# Side-chain swaps in a minibinder for PurR

The target is the HTH-type transcriptional repressor PurR from Pseudovibrio sp. WM33.

Target sequence: MLYKLPSASVILSGQDQSMRVDTVAPSNRFGAKLATVHLLELGHKKIALLTWGNRRVAKQWTEGFLDAFRQAGLNVPVSDIIDVGDNQQDVVETNFRKWLSKHNGPSPYSAFFCSTDNVALGAMNALQNHGYSVPNDISIMGFDNALFGKLSSPSLSTIHVPMEETGHVALNLLEEALTLPDGERSARRVELGCRLILRNSTGVPNSSFSKS

Starting binder: NRFPAILAMLLAFAMEMVDGDDDEEEKEELEEETEEIIEKVMKKRGEGADLRDLLEEIMEQIMELIRRYRR

Predicted structure:
């Protein structure tokens, strides 16, 4: 009840398909596309998405991942989208270690795009404990640009989600909604772009590792 | 009194930014923390505070809350 919005004057985040109220959000779909395009441009052909959940944002990550392959004229099987079960780093590490243990021989993928930095760190720990070198054997790309990603070894390549700027835009829209008559403004849909942050967890594919 | 309008809009914003699933306990926690932030800032600044200054302080704390829930 407390979160029920007036129809005409309220700031919303996410997507409002009716265009009745203002909305502002980062483009998670575009961010996921950026991450995946970068891996493709490095020469990776076998890339998997490590993701979790079935919320709207999870669909956006998946759609952005698929958009990158579509832009490259490539198809990607559903099996390249891997559910790691949770966003908790320890849970991700455990589940991904089990996934790795099911494969006899080398990893079928040379790169993983991870739907969050937590997933990326869990996956990186699992890979390193399984004997892989990041990025020399396998590249890892994260999402969110969390502070702890700078401190990992290797430091985590990721996507910066412009949360501070989103908050500033939301503030401006909220102030307008509280001070201006309804008839003096149109509802607005603001979508903020993400940025690629290159660190040390991504690199060109190791040709001796990848089987094509 | 601008508190109910500010609360409703910022709670809706926080809920959408967190992109929570059907976890009713998480939603209730977010509602309580959002209300506490707004109430504390409004009490501290008083009803005569400039609207922009009030909203800036509230939004800063709401964004910190959102980051914690999104982690």
């Amino acid at each position: 009840m407390l979160y029920k919005l007036p129809s005409a004057s309220v700031i919303l985040s996410g997507q409002d398909q009716s265009m009745r109220v203002d909305t502002v959000a980062p483009s998670n779909r575009f961010g996921a596309k950026l991450a995946t395009v970068h891996l493709l441009e490095l020469g990776h052909k076998k890339i998997a998405l490590l993701t979790w959940g079935n919320r709207r944002v999870a669909k956006q990550w998946t759609e952005g991942f698929l958009d990158a392959f579509r832009q490259a004229g490539l198809n990607v099987p559903v099996s390249d989208i891997i559910d790691v079960g949770d966003n908790q780093q320890d849970v991700v590490e455990t589940n991904f270690r089990k996934w790795l243990s099911k494969h006899n021989g080398p990893s079928p993928y040379s790169a993983f795009f991870c739907s969050t930095d937590n997933v990326a760190l869990g996956a990186m720990n699992a890979l390193q404990n399984h004997g892989y070198s990041v990025p020399n054997d396998i590249s890892i790309m994260g999402f969110d640009n969390a502070l702890f990603g700078k401190l990992s070894s290797p430091s985590l390549s990721t996507i910066h989600v412009p949360m501070e700027e989103t908050g500033h835009v939301a503030l401006n829209l909220l102030e307008e909604a509280l001070t201006l008559p309804d008839g003096e403004r149109s509802a607005r849909r603001v979508e903020l772009g993400c940025r690629l942050i290159l660190r040390n967890s991504t690199g060109v594919p190791n040709s001796s590792f990848s089987k094509s | 009194n601008r508190f109910p309008a500010i609360l409703a809009m910022l709670l809706a914003f926080a809920m959408e930014m967190v992109d929570g699933d059907d976890d009713e306990e998480e939603k209730e926690e977010l509602e309580e923390e959002t209300e506490e932030i707004i109430e504390k800032v409004m009490k501290k600044r008083g009803e005569g505070a400039d609207l922009r200054d009030l909203l800036e302080e509230i939004m800063e704390q709401i964004m910190e809350l959102i980051r914690r829930y999104r982690r």

Every structure and binding outcome described here is a computed prediction, not a measurement.

1. Verdict on R52A? Predicted to be strongly detrimental compared with the starting binder, which remains the template for further swaps. In the binder's third helix, R52 lies against target L171 and E175, hydrogen-bonds to N172 and forms a salt bridge with E175. Alanine offers neither the reach nor the charge, which may be why this design cannot be placed reliably on the target.

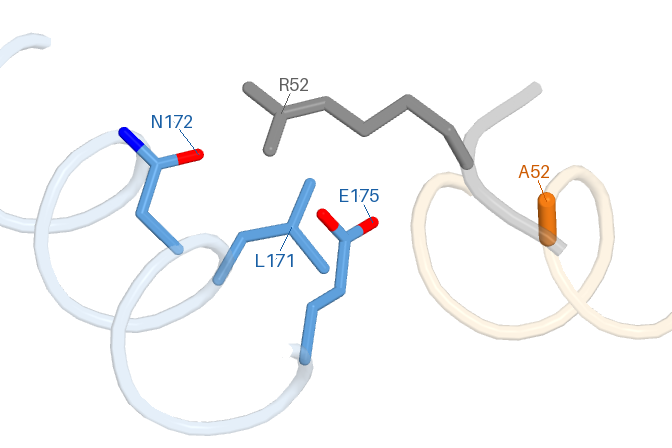
R52A beside target L171, N172 and E175, with the old side chain gray, the new one orange and target residues blue. Throughout, dashed lines are the polar contacts of just the one model drawn; the text follows the consensus of the predictions, so the two can differ.

2. If the M63R design were made, would it lose grip on the target? Yes, its predicted grip loosens sharply. Binder M63, also in helix 3, rests on target M163 and G167, whereas the arginine version finds no convincing fit. A charged group is probably hard to accommodate on this nonpolar patch.

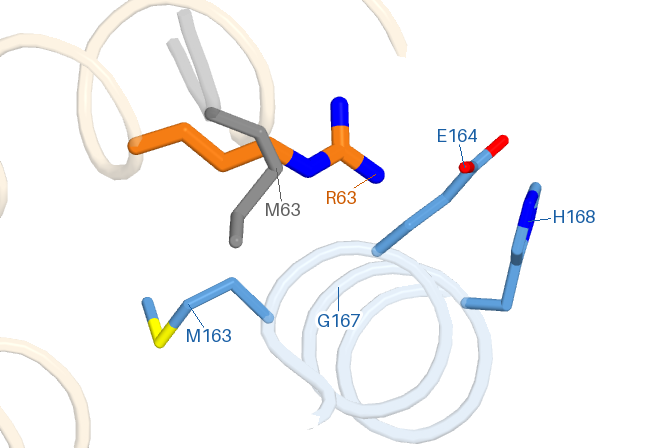
M63R with target M163, E164, G167 and H168.

3. Can I order M17F without worrying about losing binding? No, binding is expected to drop. The phenylalanine in helix 1 meets target P26, M163 and T166, just as methionine does, but the binder shifts. Its M9 leaves target L178, and its D19 loses both the salt bridge to target R56 and the hydrogen bond to the V57 backbone. The rigid ring may fit only at the expense of contacts elsewhere.

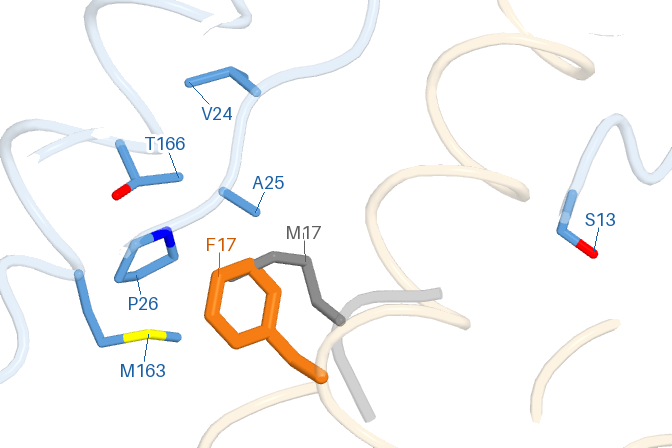
M17F among target P26, M163 and T166.

4. Verdict on A5R+A12Y+L55M+M63L? Very detrimental in the prediction, with no dependable binding mode. In the template, A5 only grazes target L178 and A12 only grazes target L12, while binder L55 and M63 sit against the target helix running from M163 to L178. Reshaping that packing or crowding the alanine sites could each do harm, but the swaps cannot be judged separately here.

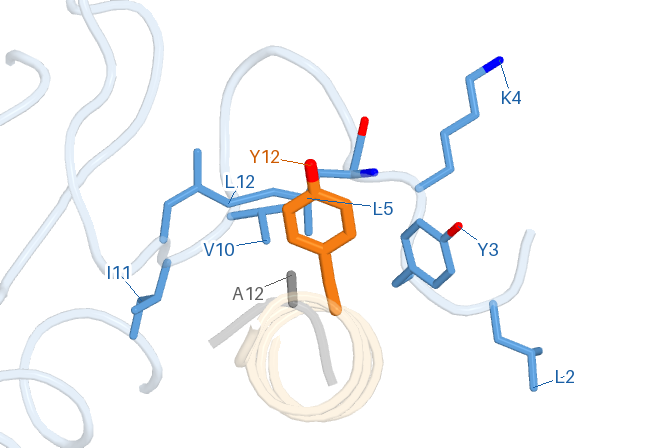
A12Y near target L5, I11 and L12, with the variant laid onto the template's pose.

5. Would an E16I design lose grip on the target? Yes, its modelled grip loosens. Binder E16 forms a salt bridge with target R56, whereas isoleucine makes no lasting contact and the binder adopts a different pose. The charge pair plausibly helps to orient helix 1.

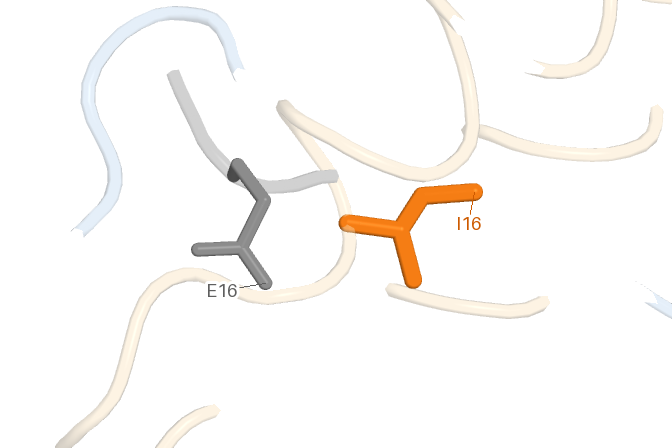
E16I with the old binder laid onto the new pose and no target residue close enough to draw.

6. Can I order L55F without risking binding? No, predicted binding falls steeply. Binder L55 nestles among target L171, L174, E175 and L178, and with phenylalanine there the complex becomes uncertain. Both side chains are hydrophobic, so size or shape is the likelier problem.

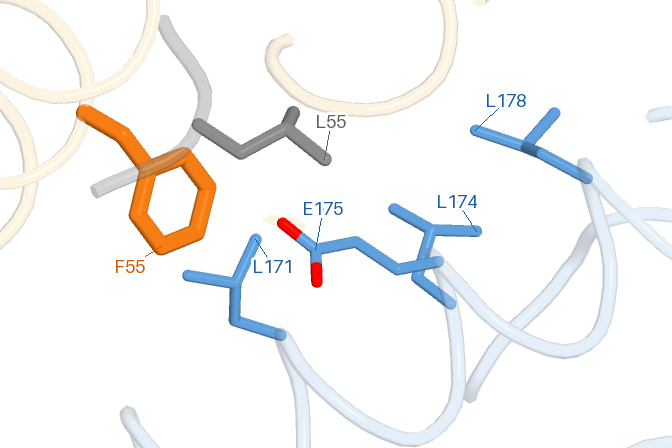
L55F among target L171, L174, E175 and L178.

7. Verdict on F13W+D19N+M63Q+R71Y? Computed to be highly detrimental, leaving no trustworthy placement. The swaps enlarge the ring that sits on target V24, T166 and A170, remove the charge paired with target R56, and put a polar amide where methionine meets target M163 and G167. Binder R71 bonds to target N87 through its backbone, which tyrosine could in principle still do. No single swap can be assigned the blame.

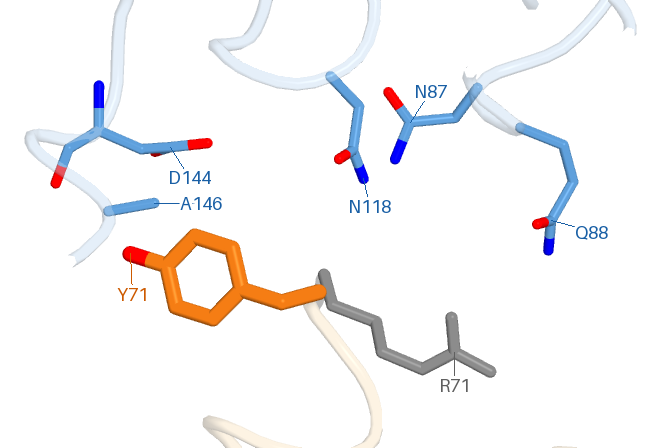
R71Y near target N87, Q88 and D144, with the variant laid onto the template's pose.

8. If F13L+E35W+L51R+M63T were made, would it lose grip? Yes, it is predicted to hold far more weakly, and no clear arrangement emerges. Binder F13 and M63 both shrink, L51 trades a nonpolar side chain on target L178 for a charged one, and E35, which just brushes target L2, becomes bulky. Lost hydrophobic packing is a reasonable guess, though each swap's share is unknown.

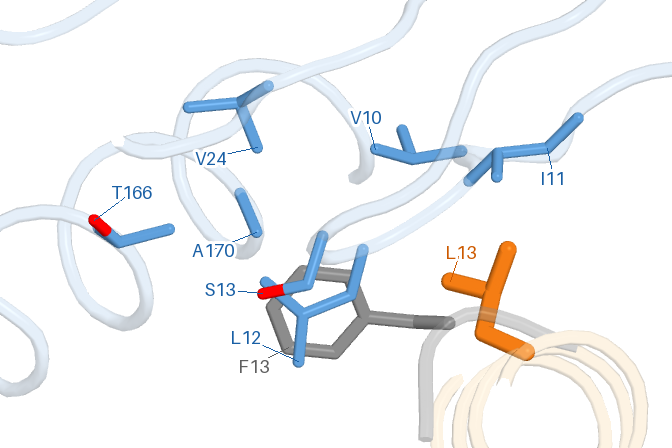
F13L with target L12, V24, T166 and A170.

9. Can I order A12W and count on keeping binding? No, a large drop is expected. Binder A12 makes only glancing contact with target L12, and the tryptophan version has no reliable docking position. Light contact need not mean spare room: this result and the design containing A12Y are both consistent with a site too tight for a large ring.

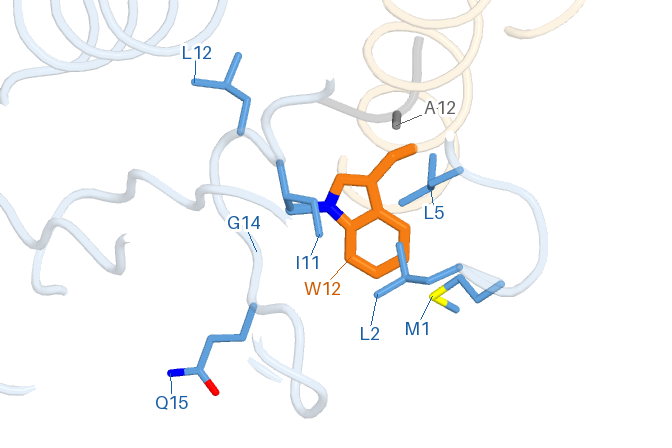
A12W near target L2, L5, I11 and L12.

10. Verdict on A8G+E16A+D21E+E56Q? Severely detrimental, as modelled, with the binder's position unresolved. E16A removes the salt bridge to target R56, and A8G, at the edge of target L5, introduces a residue that tends to destabilize helices. D21E and E56Q alter side chains resting on target R55 and L171, respectively. The result agrees with E16I, but any of these swaps could contribute.

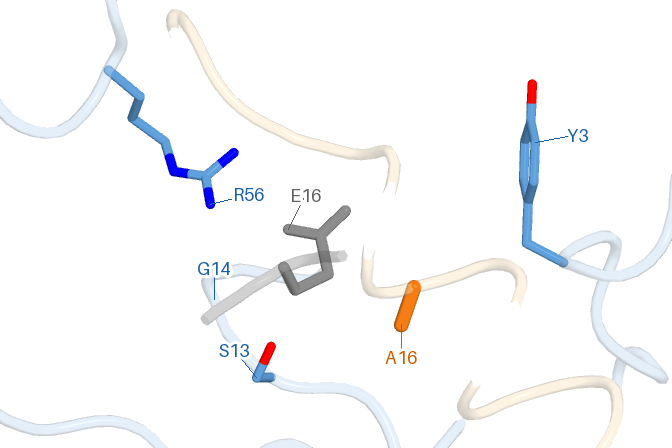
E16A near target S13, G14 and R56, with the variant laid onto the template's pose.

11. Would an R71Q design lose grip on the target? No, its predicted grip tightens, and it becomes the template. The binder's last residue hydrogen-bonds to target N87 through its backbone both before and after the swap, so the contacts do not explain the gain.

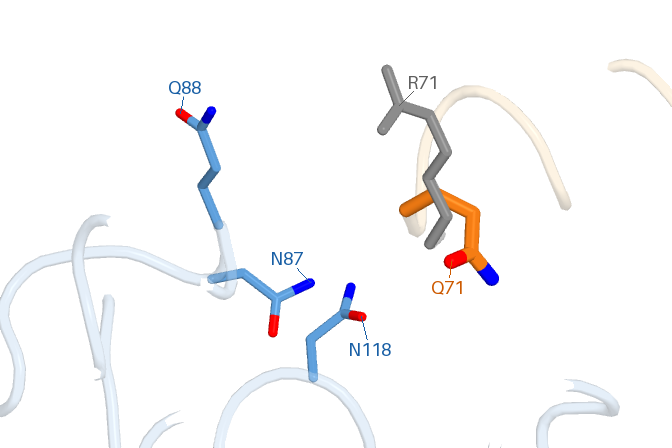
R71Q beside target N87, Q88 and N118.

12. Can I order E31D without worrying about losing binding? No, computed binding is far weaker than the new template's. Binder E31, in helix 2, hardly reaches target L2, yet shortening it while keeping its charge leaves no credible complex. So faint a contact does not account for the loss.

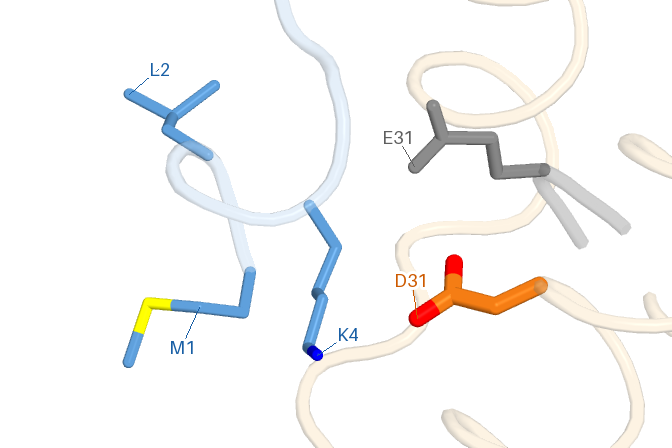
E31D near target M1, L2 and K4.

13. Verdict on M59Y? Predicted to be very detrimental. Binder M59 lies over target G167, A170 and L171, and the tyrosine version cannot be positioned with confidence. Glycine and alanine let helices approach closely, which probably suits a flexible methionine better than a stiff ring with a polar tip.

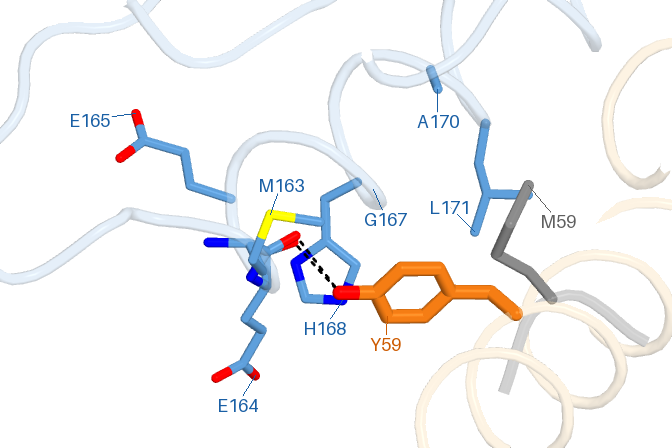
M59Y with target G167, A170 and L171.

14. If R70Y were made, would it lose grip? Yes, its modelled grip loosens greatly. Binder R70 leans on target M163, but tyrosine meets target V57 instead and the binder shifts. Although binder M17 picks up target S13, binder M9, L10 and F13 come away from target A177, L174 and A170, respectively. The new contacts seem a poor trade for that helix 1 packing.

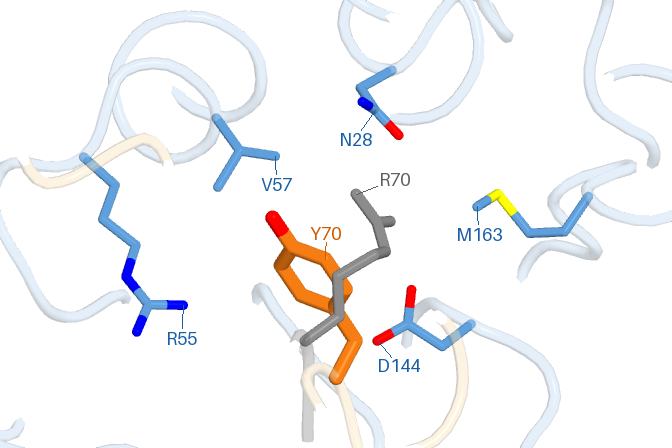
R70Y with target V57, D144 and M163.

15. Can I order A5K without risking binding? Yes, binding is predicted to improve, and the swap joins R71Q in the template. Alanine only skims target P6 and L178. Lysine lies along target A177 and L178, hydrogen-bonds to the A177 backbone and forms a salt bridge with D182, so both its hydrocarbon stem and its charged tip appear useful. Binder R2 also gains contact with target L178, and binder I6 with target L174, although binder D19 loses a hydrogen bond to the backbone of target R56.

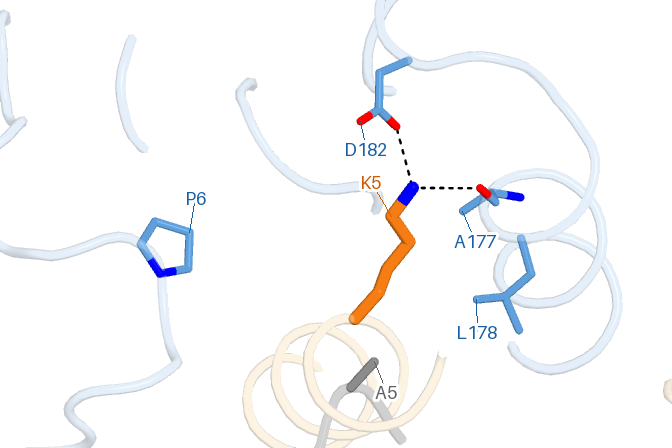
A5K with target P6, A177, L178 and D182.

16. Verdict on I6S? Strongly detrimental, by prediction. Binder I6 presses on target L174 and L178, which serine scarcely reaches. The binder shifts, and its K5 loses hold of target A177 and D182. New helix 3 contacts with target E175, L12 and T166 do not make up the difference, suggesting that isoleucine's nonpolar bulk seats this end of helix 1.

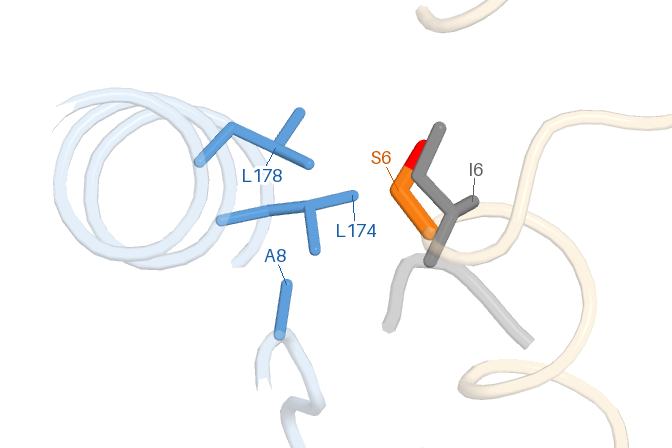
I6S near target A8, L174 and L178.

17. Would D19G+G20A+K27V+Y69F lose grip on the target? No, its computed grip tightens, and all four swaps enter the template. Binder D19 gives up its side-chain contacts, including the salt bridge to target R56, but G19 bonds backbone to backbone with target R56 and V57. The backbone of binder A20 also bonds to R56, whereas G20 only brushes target R55. Binder position 27 has no steady contact either way, and F69 comes just within reach of target R55. Elsewhere, binder M15 gains target A8 and binder M17 loses target A25. The loop's new hydrogen bonds are a plausible source of the gain, but no swap is tested alone.

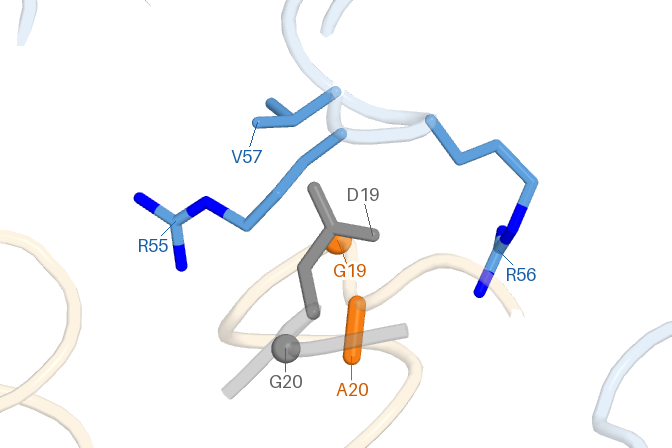
D19G+G20A beside target R55, R56 and V57.

The best design overall is A5K+D19G+G20A+K27V+Y69F+R71Q. It has a confidently modelled interface and is predicted to bind far better than the starting binder.

Final binder: NRFPKILAMLLAFAMEMVGADDDEEEVEELEEETEEIIEKVMKKRGEGADLRDLLEEIMEQIMELIRRFRQ

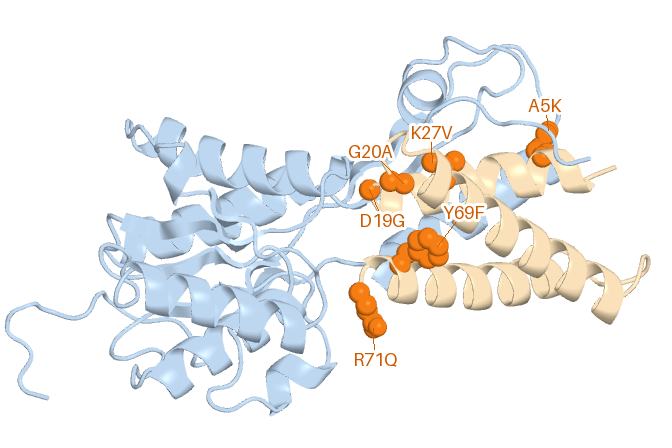
The whole final complex, with the target pale blue, the binder pale orange and the side chains that differ from the start as orange spheres.

Against this target, the predictions favor a closely fitted nonpolar face over the target helix from M163 to L178. Binder I6, M9, L10, F13 and M17 supply it from helix 1, and L51, L55, M59 and M63 from helix 3. Methionine is preferred to the aromatic rings tried at 17 and 59, leucine to phenylalanine at 55, and alanine to tryptophan at 12.

Around that face, they favor long, charged side chains: binder K5 for target D182, binder E16 for target R56, binder R52 for target N172 and E175, and binder R70 for target M163 and, in the final complex, D144. Glutamine is preferred to arginine at 71. The binder's G19 and A20, favored as part of a group of swaps, offer backbone hydrogen bonds to the target around R56 and V57.

The changes to avoid, as modelled, are new bulky rings in the packed face or at 70, a small polar residue at 6, arginine at 63, and removal of the charges at 16 or 52. Even a conservative swap at the margin, such as E31D, deserves checking.